# Substitutions in a nanobody designed against an OmpA-like domain

The target was an OmpA-like domain-containing protein from Betaproteobacteria.

Target sequence: MERQRKELEAATRGTGITVSRTPDNQLKLAIPTDVSFDTNSAYIKSQFRPVLNNFADSLKRYPQTHVVIIGHTDSTGGARINDPLSVRRANATRDYIFSRGVAGPRIQTEGRGAREPIASNDSAWGRSQNRRVEIYVAEQGR

Starting nanobody (VHH), numbered sequentially along the chain like the target: DVQLQESGGGLVQAGGSLRLSCAASGSISSLLSIGWWRQAPGKEREFVARIFRNGITTLADSVKGRFTISIDSAENTLALQMNRLKPEDTAVYYCFARRGGDYWGQGTQVTVSS

Structure prediction before any mutation:
């Protein structure tokens, strides 16, 4: 897991994407949607695709890993828009990774809309932090 | 419908431990995810921890390193082991499950005294 973390951190340097390790030794990628998707869309921006290619290659290099992709929004737009948008973004990310050769059963997706904020929705900066896709990577325990 | 029943709440001193349980009416393995949320008086409900069907867990930053979430397949229950409890952990803890829709338990009170 530490080797994979270092490889992914190097591949995402300067992109606005953060890579970290959770207390339970999973990898977490936090991906701002402003750099990954068009506004109110699940269309993956062209500059994000090389990052996803590198991530898919990492998953193929470490085939014993499982992935959860979670879409999040800020609080603007209401649940009727945000909930399906967060799901569609998580699914679009999964579908892209699948198209790069990662087996579908390894990948689970979920959308949480605005229900799991990590910063205040009262400021533009806080909303930009909440607009994100989170990816968790875990391996079967040693 | 998924029916969820929490247990294990109570009063504990700061620094202490509690273990919460959630019994589900159907097999937990059929759910997309199952986990815990909490709500303190006068505050919004907040995410605590969750397990996805593929075994991946997520935890809120505020509980990382102190709480552990697990499933007991033999008992068909979800557990939350809460260690090094702080007064800020005082809340009603709700079991939450997802299968198509969202399902909530009735909650169990956890009170941490200083």
């Amino acid at each position: 897991m530490e080797r994979q973390r270092k490889e992914l951190e190097a591949a995402t340097r300067g992109t606005g994407i953060t890579v970290s390790r959770t207390p339970d030794n999973q990898l977490k990628l936090a991906i701002p949607t402003d750099v990954s998707f068009d506004t109110n869309s699940a269309y993956i921006k062209s500059q994000f695709r090389p990052v996803l290619n590198n991530f898919a290659d990492s998953l193929k290099r470490y085939p014993q890993t499982h992935v959860v992709i979670i879409g999040h929004t800020d609080s603007t737009g209401g649940a009727r828009i945000n909930d399906p948008l967060s799901v569609r973004r998580a699914n679009a990310t999964r579908d892209y990774i699948f198209s790069r050769g990662v087996a579908g059963p390894r990948i689970q997706t979920e959308g949480r809309g605005a229900r799991e904020p990590i910063a205040s929705n009262d400021s533009a900066w806080g909303r930009s932090q909440n607009r994100r896709v989170e990816i968790y990577v875990a391996e079967q325990g040693r | 419908d998924v029916q969820l029943q929490e247990s294990g709440g109570g009063l504990v001193q700061a620094g202490g431990s509690l273990r919460l349980s959630c019994a589900a009416s159907g097999s937990i393995s059929s759910l997309l995810s199952i986990g815990w949320w909490r709500q303190a008086p006068g505050k919004e409900r907040e995410f605590v921890a969750r397990i996805f069907r593929n075994g991946i867990t997520t935890l809120a930053d505020s509980v990382k390193g102190r709480f552990t979430i697990s499933i007991d397949s033999a008992e068909n229950t979800l557990a939350l082991q809460m260690n090094r409890l702080k007064p800020e952990d005082t809340a009603v803890y709700y079991c939450f499950a997802r299968r198509g829709g969202d399902y909530w338990g009735q909650g169990t009170q956890v009170t941490v005294s200083s």

All structures, and all judgments of whether binding rose, fell or held, came from computation rather than measurement.

## 1. Candidate F52Y+N54P

F52Y+N54P altered the binder's CDR2, where F52 lay against target strand residues V68, I70, Q108 and E110, and N54 hydrogen-bonded to the backbone of target V67. Predicted binding worsened greatly relative to the starting design, which remained the parent.

The candidate could not be placed reliably on the target. Tyrosine may have pushed a hydroxyl into a partly nonpolar site, and proline cannot donate a hydrogen bond, but the two effects were not separated.

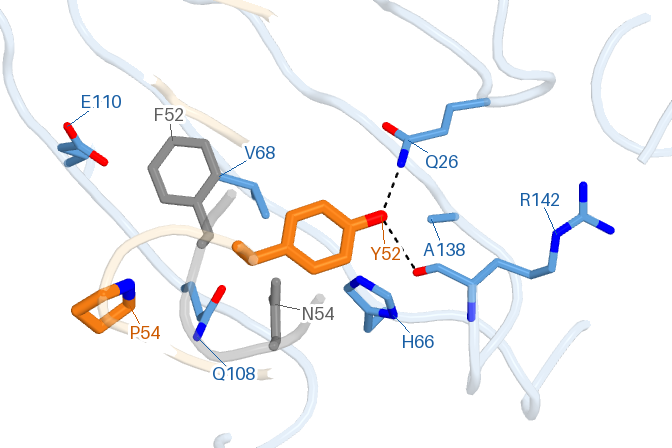
F52Y+N54P is shown near target V68, Q108 and E110, with old side chains in gray, new ones in orange and target residues in blue. These views use one predicted model apiece and draw its polar contacts as dashes; the text goes by what most predictions agree on, which may be fewer bonds.

## 2. Candidate R53Y+R98K

In R53Y+R98K, the replaced R53 of CDR2 had only grazed target Q108. R98 of CDR3 had formed a salt bridge with target E110, close to the like charges of target R112 and R115. The candidate was predicted to underperform the parent by a wide margin and was dropped.

No dependable binding mode emerged, so contacts offered no explanation, and neither substitution could be singled out.

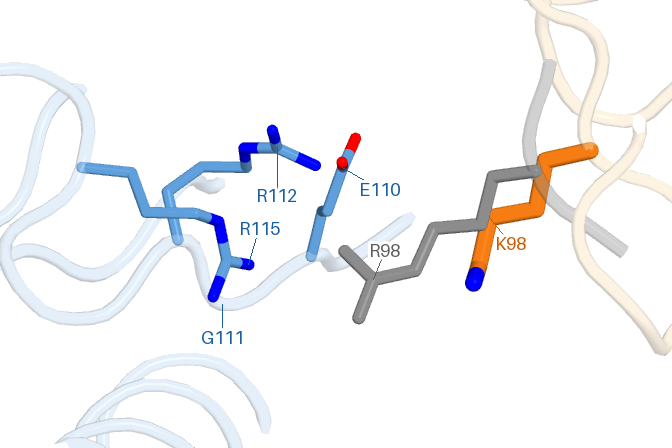
R98K is shown with target E110, R112 and R115.

## 3. Candidate R53I+T58R

R53I+T58R replaced two CDR2 residues: R53, at the edge of target Q108, and T58, which rested against the ring of target Y136. Together they made the modelled binder hold the target much less tightly, and the parent was retained.

The arrangement of the complex was again uncertain. A long, charged arginine may have fitted poorly beside Y136, although the loss of R53, shared with the previous candidate, could equally have mattered.

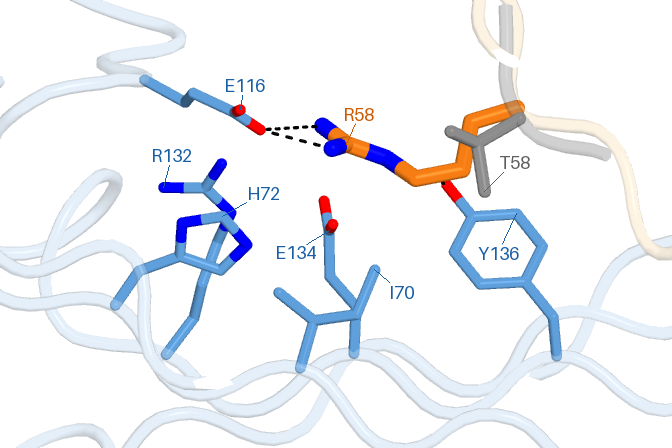
T58R is shown with target I70, E116, R132 and Y136.

## 4. Candidate S33H+T57R

S33H+T57R spanned two loops. S33 in CDR1 made marginal contact with target E110, while T57 in CDR2 hydrogen-bonded to target D24 and Q26 and also bound Q26 through its backbone. Computed binding improved, and this candidate became the parent.

H33 formed a hydrogen bond to E110. R57 gave up the threonine's side-chain bonds but lay against D24 and kept the backbone bond to Q26. Binder N54 lost its bond to target V67. The longer reach of histidine and a positive charge near acidic D24 were both plausible contributors.

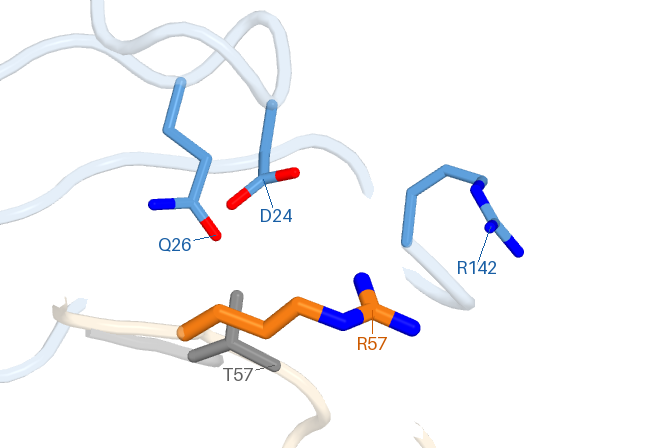
T57R is shown with target D24, Q26 and R142.

## 5. Candidate F96Y

F96Y added a hydroxyl to a CDR3 ring that, in the parent, only brushed target loop residue R112. The tyrosine variant outperformed the parent in predicted binding and was carried forward.

Y96 hydrogen-bonded to R112, and binder N54 regained its bond to the backbone of target V67. The hydroxyl probably gave the arginine a polar partner that phenylalanine could not supply, while preserving the ring.

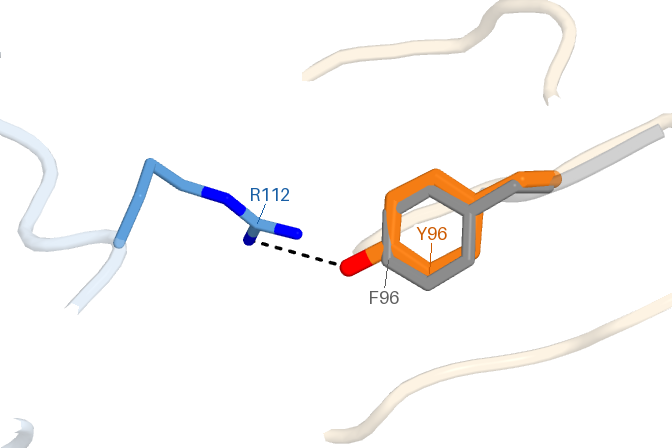
F96Y is shown with target R112.

## 6. Candidate L32A

L32A shortened a CDR1 residue whose contact with the target was a backbone hydrogen bond to Q108. The substitution was predicted to tighten binding, and the candidate became the new parent.

A32 made the same backbone bond, so the contacts did not account for the gain. Removing unneeded bulk may have let the loop settle more easily against the target strand.

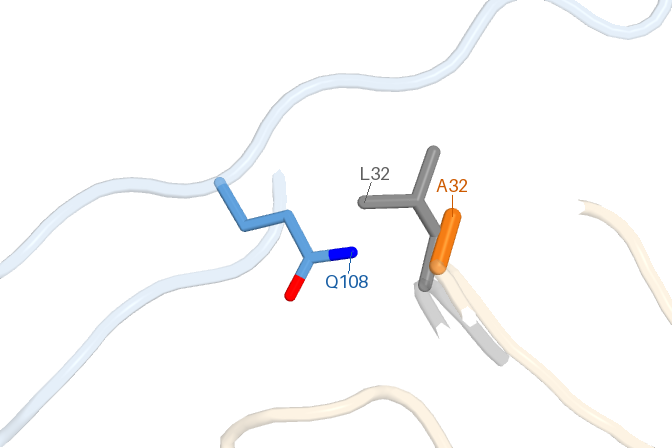
L32A is shown with target Q108.

## 7. Candidate R57Q

R57Q placed a neutral amide at a CDR2 position that, in this parent, was held to target Q26 by a backbone hydrogen bond. Predicted binding fell sharply, and R57 was kept.

Q57 preserved that bond, leaving no lost contact to explain the drop. One possibility was that arginine's charge attracted the nearby target D24 even without a defined salt bridge.

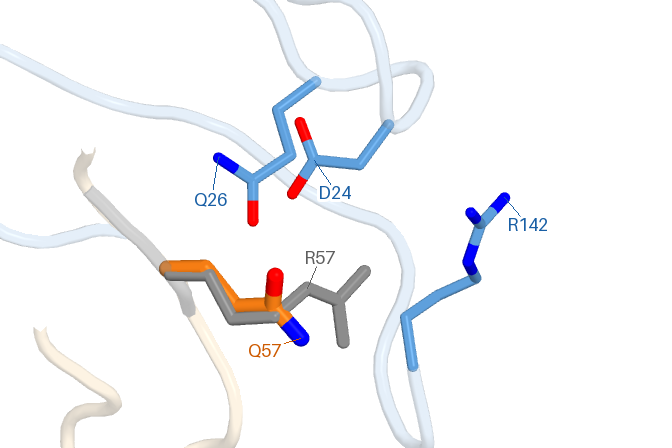
R57Q is shown with target D24, Q26 and R142.

## 8. Candidate N54H+T58V

N54H+T58V changed two CDR2 residues facing target strands. N54 lay against H66, bonded to it through its own backbone and hydrogen-bonded to the backbone of V67; T58 contacted Y136. The modelled candidate fell far short of the parent and was set aside.

H54 still touched H66 but lost the hydrogen bonds, whereas V58 stayed against Y136. This suggested that histidine could not reproduce asparagine's bonding geometry, though a cost from removing the threonine hydroxyl was not excluded.

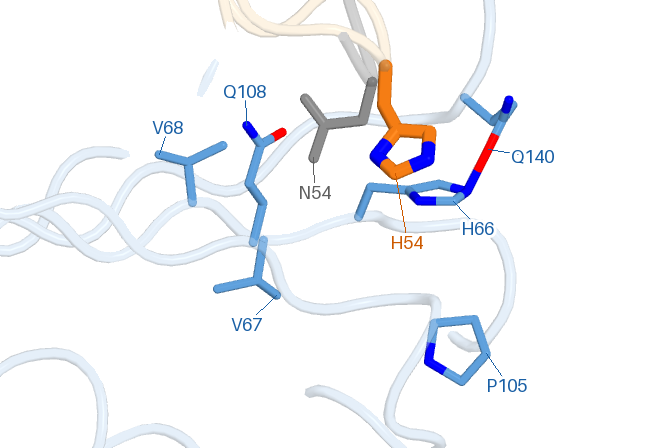
N54H is shown with target H66, V67, V68 and Q108.

## 9. Candidate R57T+Y96F

R57T+Y96F restored two starting residues, replacing R57, with its backbone bond to target Q26, and Y96, with its hydrogen bond to target R112. The double reversion was predicted to bind far less tightly and was not adopted.

T57 kept the backbone bond and recovered a hydrogen bond to target D24, while F96 made only slight contact with R112. The recovered bond was evidently insufficient. Both reversions probably contributed, since R57 and Y96 had each been favored in a single-substitution comparison.

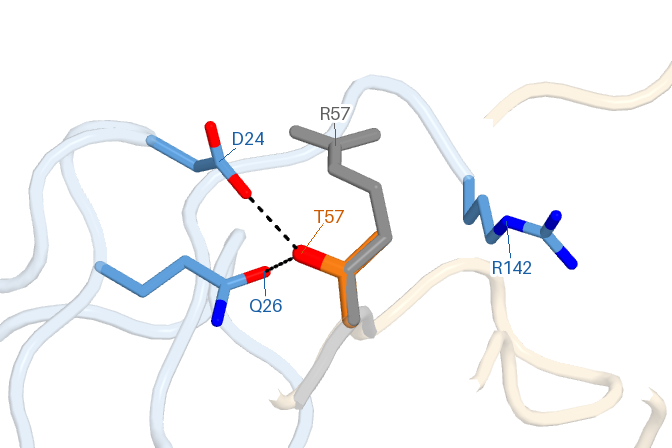
R57T is shown with target D24, Q26 and R142.

## 10. Candidate I56V

I56V removed one carbon from a CDR2 side chain nestled among target strand residues H66, V67, V68, Y136 and A138. Computed binding worsened, and the parent kept I56.

V56 retained contact with H66, V68 and Y136 but no longer reached V67 or A138. The smaller residue probably left this largely nonpolar site underfilled.

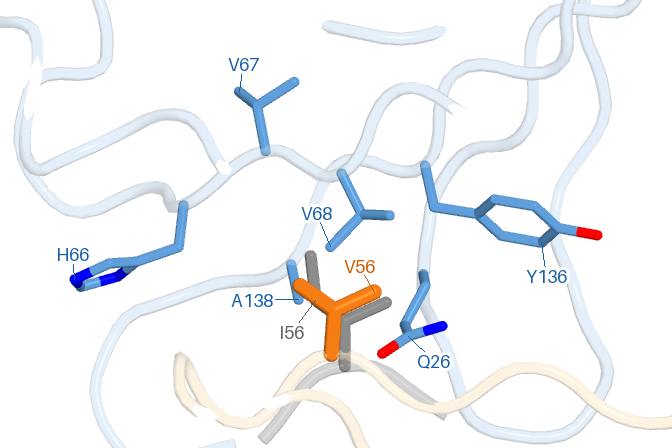
I56V is shown with target H66, V67, V68, Y136 and A138.

## 11. Candidate A32S

A32S introduced a hydroxyl at the CDR1 position whose backbone bonded to target Q108. The candidate roughly matched the parent in predicted binding, and A32 was retained.

S32 kept the backbone bond and added a side-chain hydrogen bond to Q108, but neighboring binder residue H33 lost its bond to target E110. The gain and loss may have offset each other.

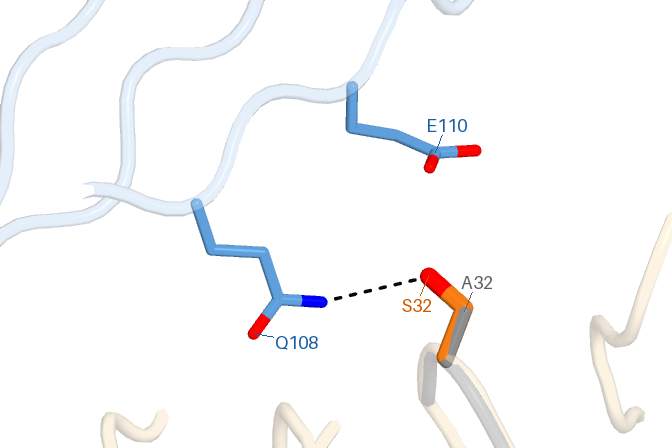
A32S is shown with target Q108 and E110.

## 12. Candidate I56W

I56W put a large aromatic residue in place of the CDR2 isoleucine that contacted target H66, V67, V68, Y136 and A138. The substitution greatly loosened predicted binding and was discarded.

No trustworthy docked arrangement was obtained. The rigid indole was probably too large for the site. Together with the valine result, this suggested a narrow size preference at position 56.

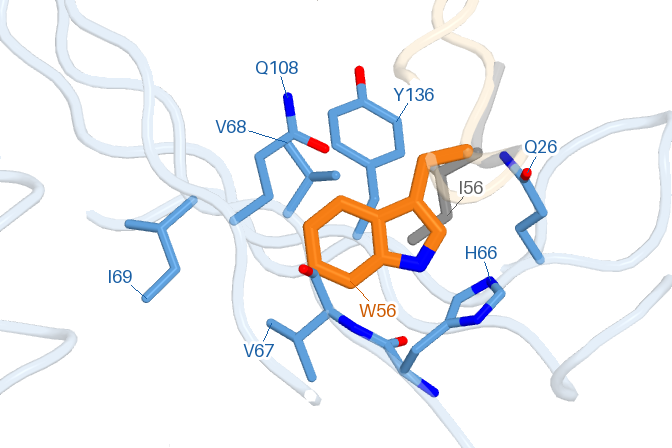
I56W is overlaid on the earlier design's pose, with target H66, V67, V68 and Y136.

## 13. Candidate R98K

R98K, now made alone, replaced the CDR3 arginine that formed a salt bridge with target E110 while sitting near target R112. Predicted binding held at about the parent's level, and R98 stayed.

K98 lost the salt bridge and remained near the like charge of R112, so that particular bridge appeared dispensable. The result also cast suspicion on R53Y in candidate 2, although that comparison involved a different parent.

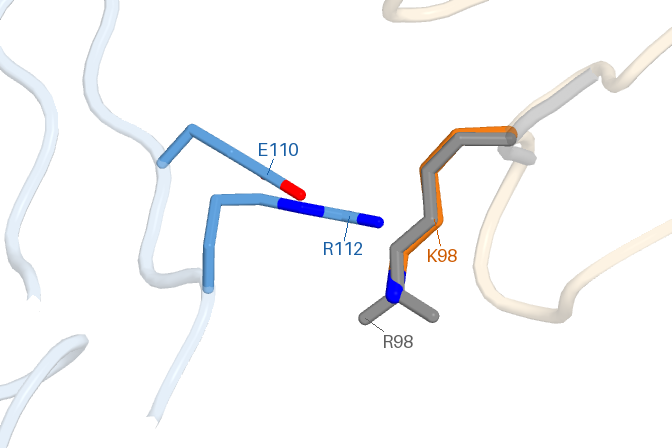
R98K is shown with target E110 and R112.

## 14. Candidate R98M

R98M exchanged the same CDR3 arginine, paired with target E110 and close to target R112, for a long, uncharged side chain. The methionine variant underperformed the parent in predicted binding and was dropped.

M98 only skimmed E110 and R112. Neither relief of the like-charge proximity nor a new salt bridge between binder D102 and target R115 compensated. Because lysine had been tolerated, the loss of positive charge near E110 was the likelier cause.

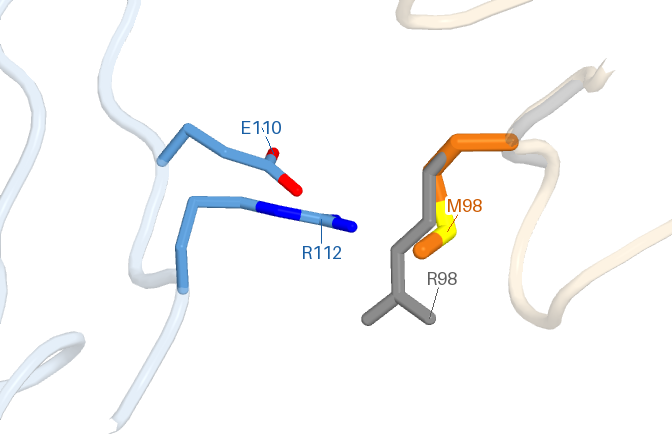
R98M is shown with target E110 and R112.

## 15. Candidate N54Q+T58I

N54Q+T58I enlarged two CDR2 residues: N54, hydrogen-bonded to target H66 and V67, and T58, adjacent to target Y136. The pair made the modelled binder attach much less tightly, leaving the parent unchanged.

Q54 touched H66 without the hydrogen bonds. I58 contacted target I70 as well as Y136, but binder H33 and F52 lost their close packing with target E110. As in candidate 8, the decline accompanied loss of the N54 bonds, but position 58 had again changed at the same time.

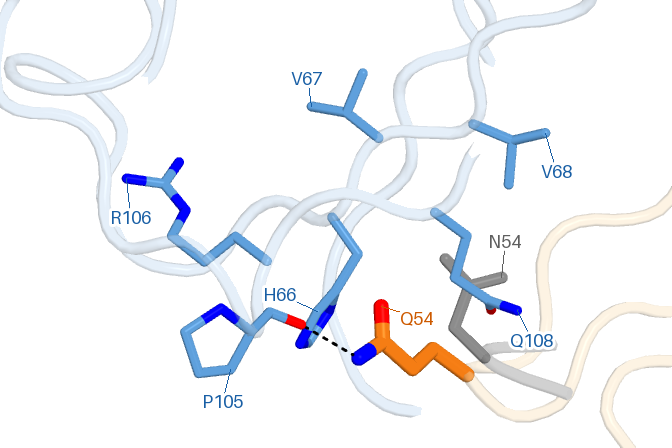
N54Q is shown with target H66, V67, V68 and Q108.

## 16. Candidate R98Y

R98Y substituted a neutral aromatic residue for the CDR3 arginine that bridged to target E110 beside target R112. Computed binding weakened, and the substitution was not kept.

Y98 lay against E110 without any charge pairing. Across the single substitutions at this position, lysine preserved predicted binding while methionine and tyrosine lowered it, which pointed to charge mattering more than bulk.

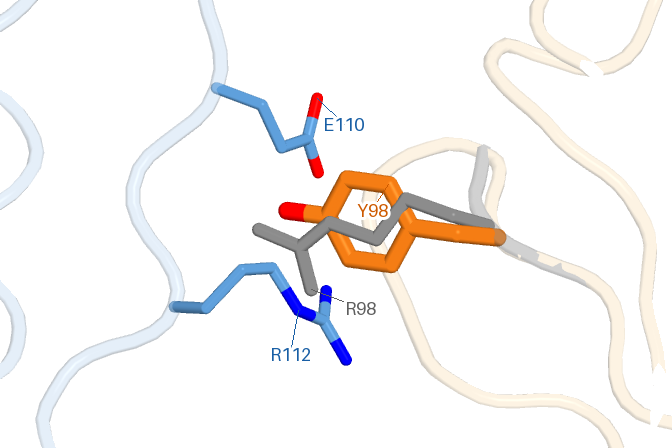
R98Y is shown with target E110 and R112.

## Final design and target preferences

The best design was candidate 6, which carried L32A+S33H+T57R+F96Y. Its predicted binding was far better than that of the starting nanobody, and its interface was modelled with confidence.

Final sequence: DVQLQESGGGLVQAGGSLRLSCAASGSISSLAHIGWWRQAPGKEREFVARIFRNGIRTLADSVKGRFTISIDSAENTLALQMNRLKPEDTAVYYCYARRGGDYWGQGTQVTVSS

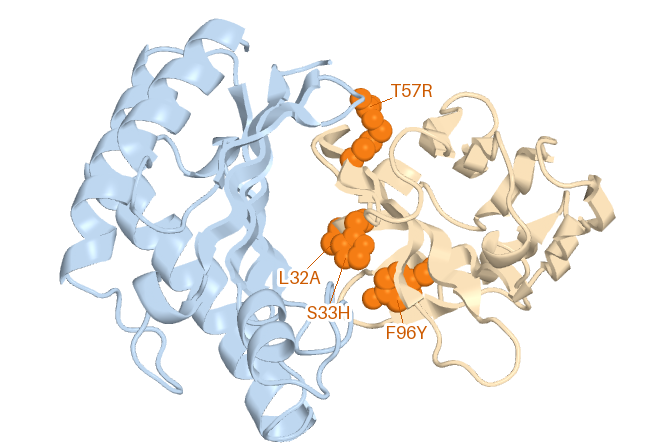
The final complex is shown with the target in pale blue, the binder in pale orange and side chains differing from the start as orange spheres.

The predictions favored a closely fitted CDR2 against the target's strands. Binder position 56 preferred isoleucine to a smaller or much larger residue in the site around target V68, Y136 and A138. F52 covered target V68 and I70, N54 hydrogen-bonded to target H66 and V67, and T58 met target Y136. Changes at these positions or at R53 all fared poorly in the models, but were made only in pairs, so individual requirements remained uncertain.

Around this core, the predictions favored arginine at binder position 57 near target D24, tyrosine at 96 for a hydrogen bond to target R112, and arginine or lysine at 98 near target E110. Position 32 suited a small residue, alanine or serine, with its backbone bonded to target Q108. H33 supplied a hydrogen bond to E110, though its benefit was never isolated. Binder F47 and R50 engaged target E116 in both the starting and final designs and were not varied.

The changes to avoid, by these predictions, were resizing I56, removing the positive charge at 57 or 98, and stripping the hydroxyl from Y96. Replacing N54 together with its CDR2 neighbors F52 or T58 was also consistently disfavored.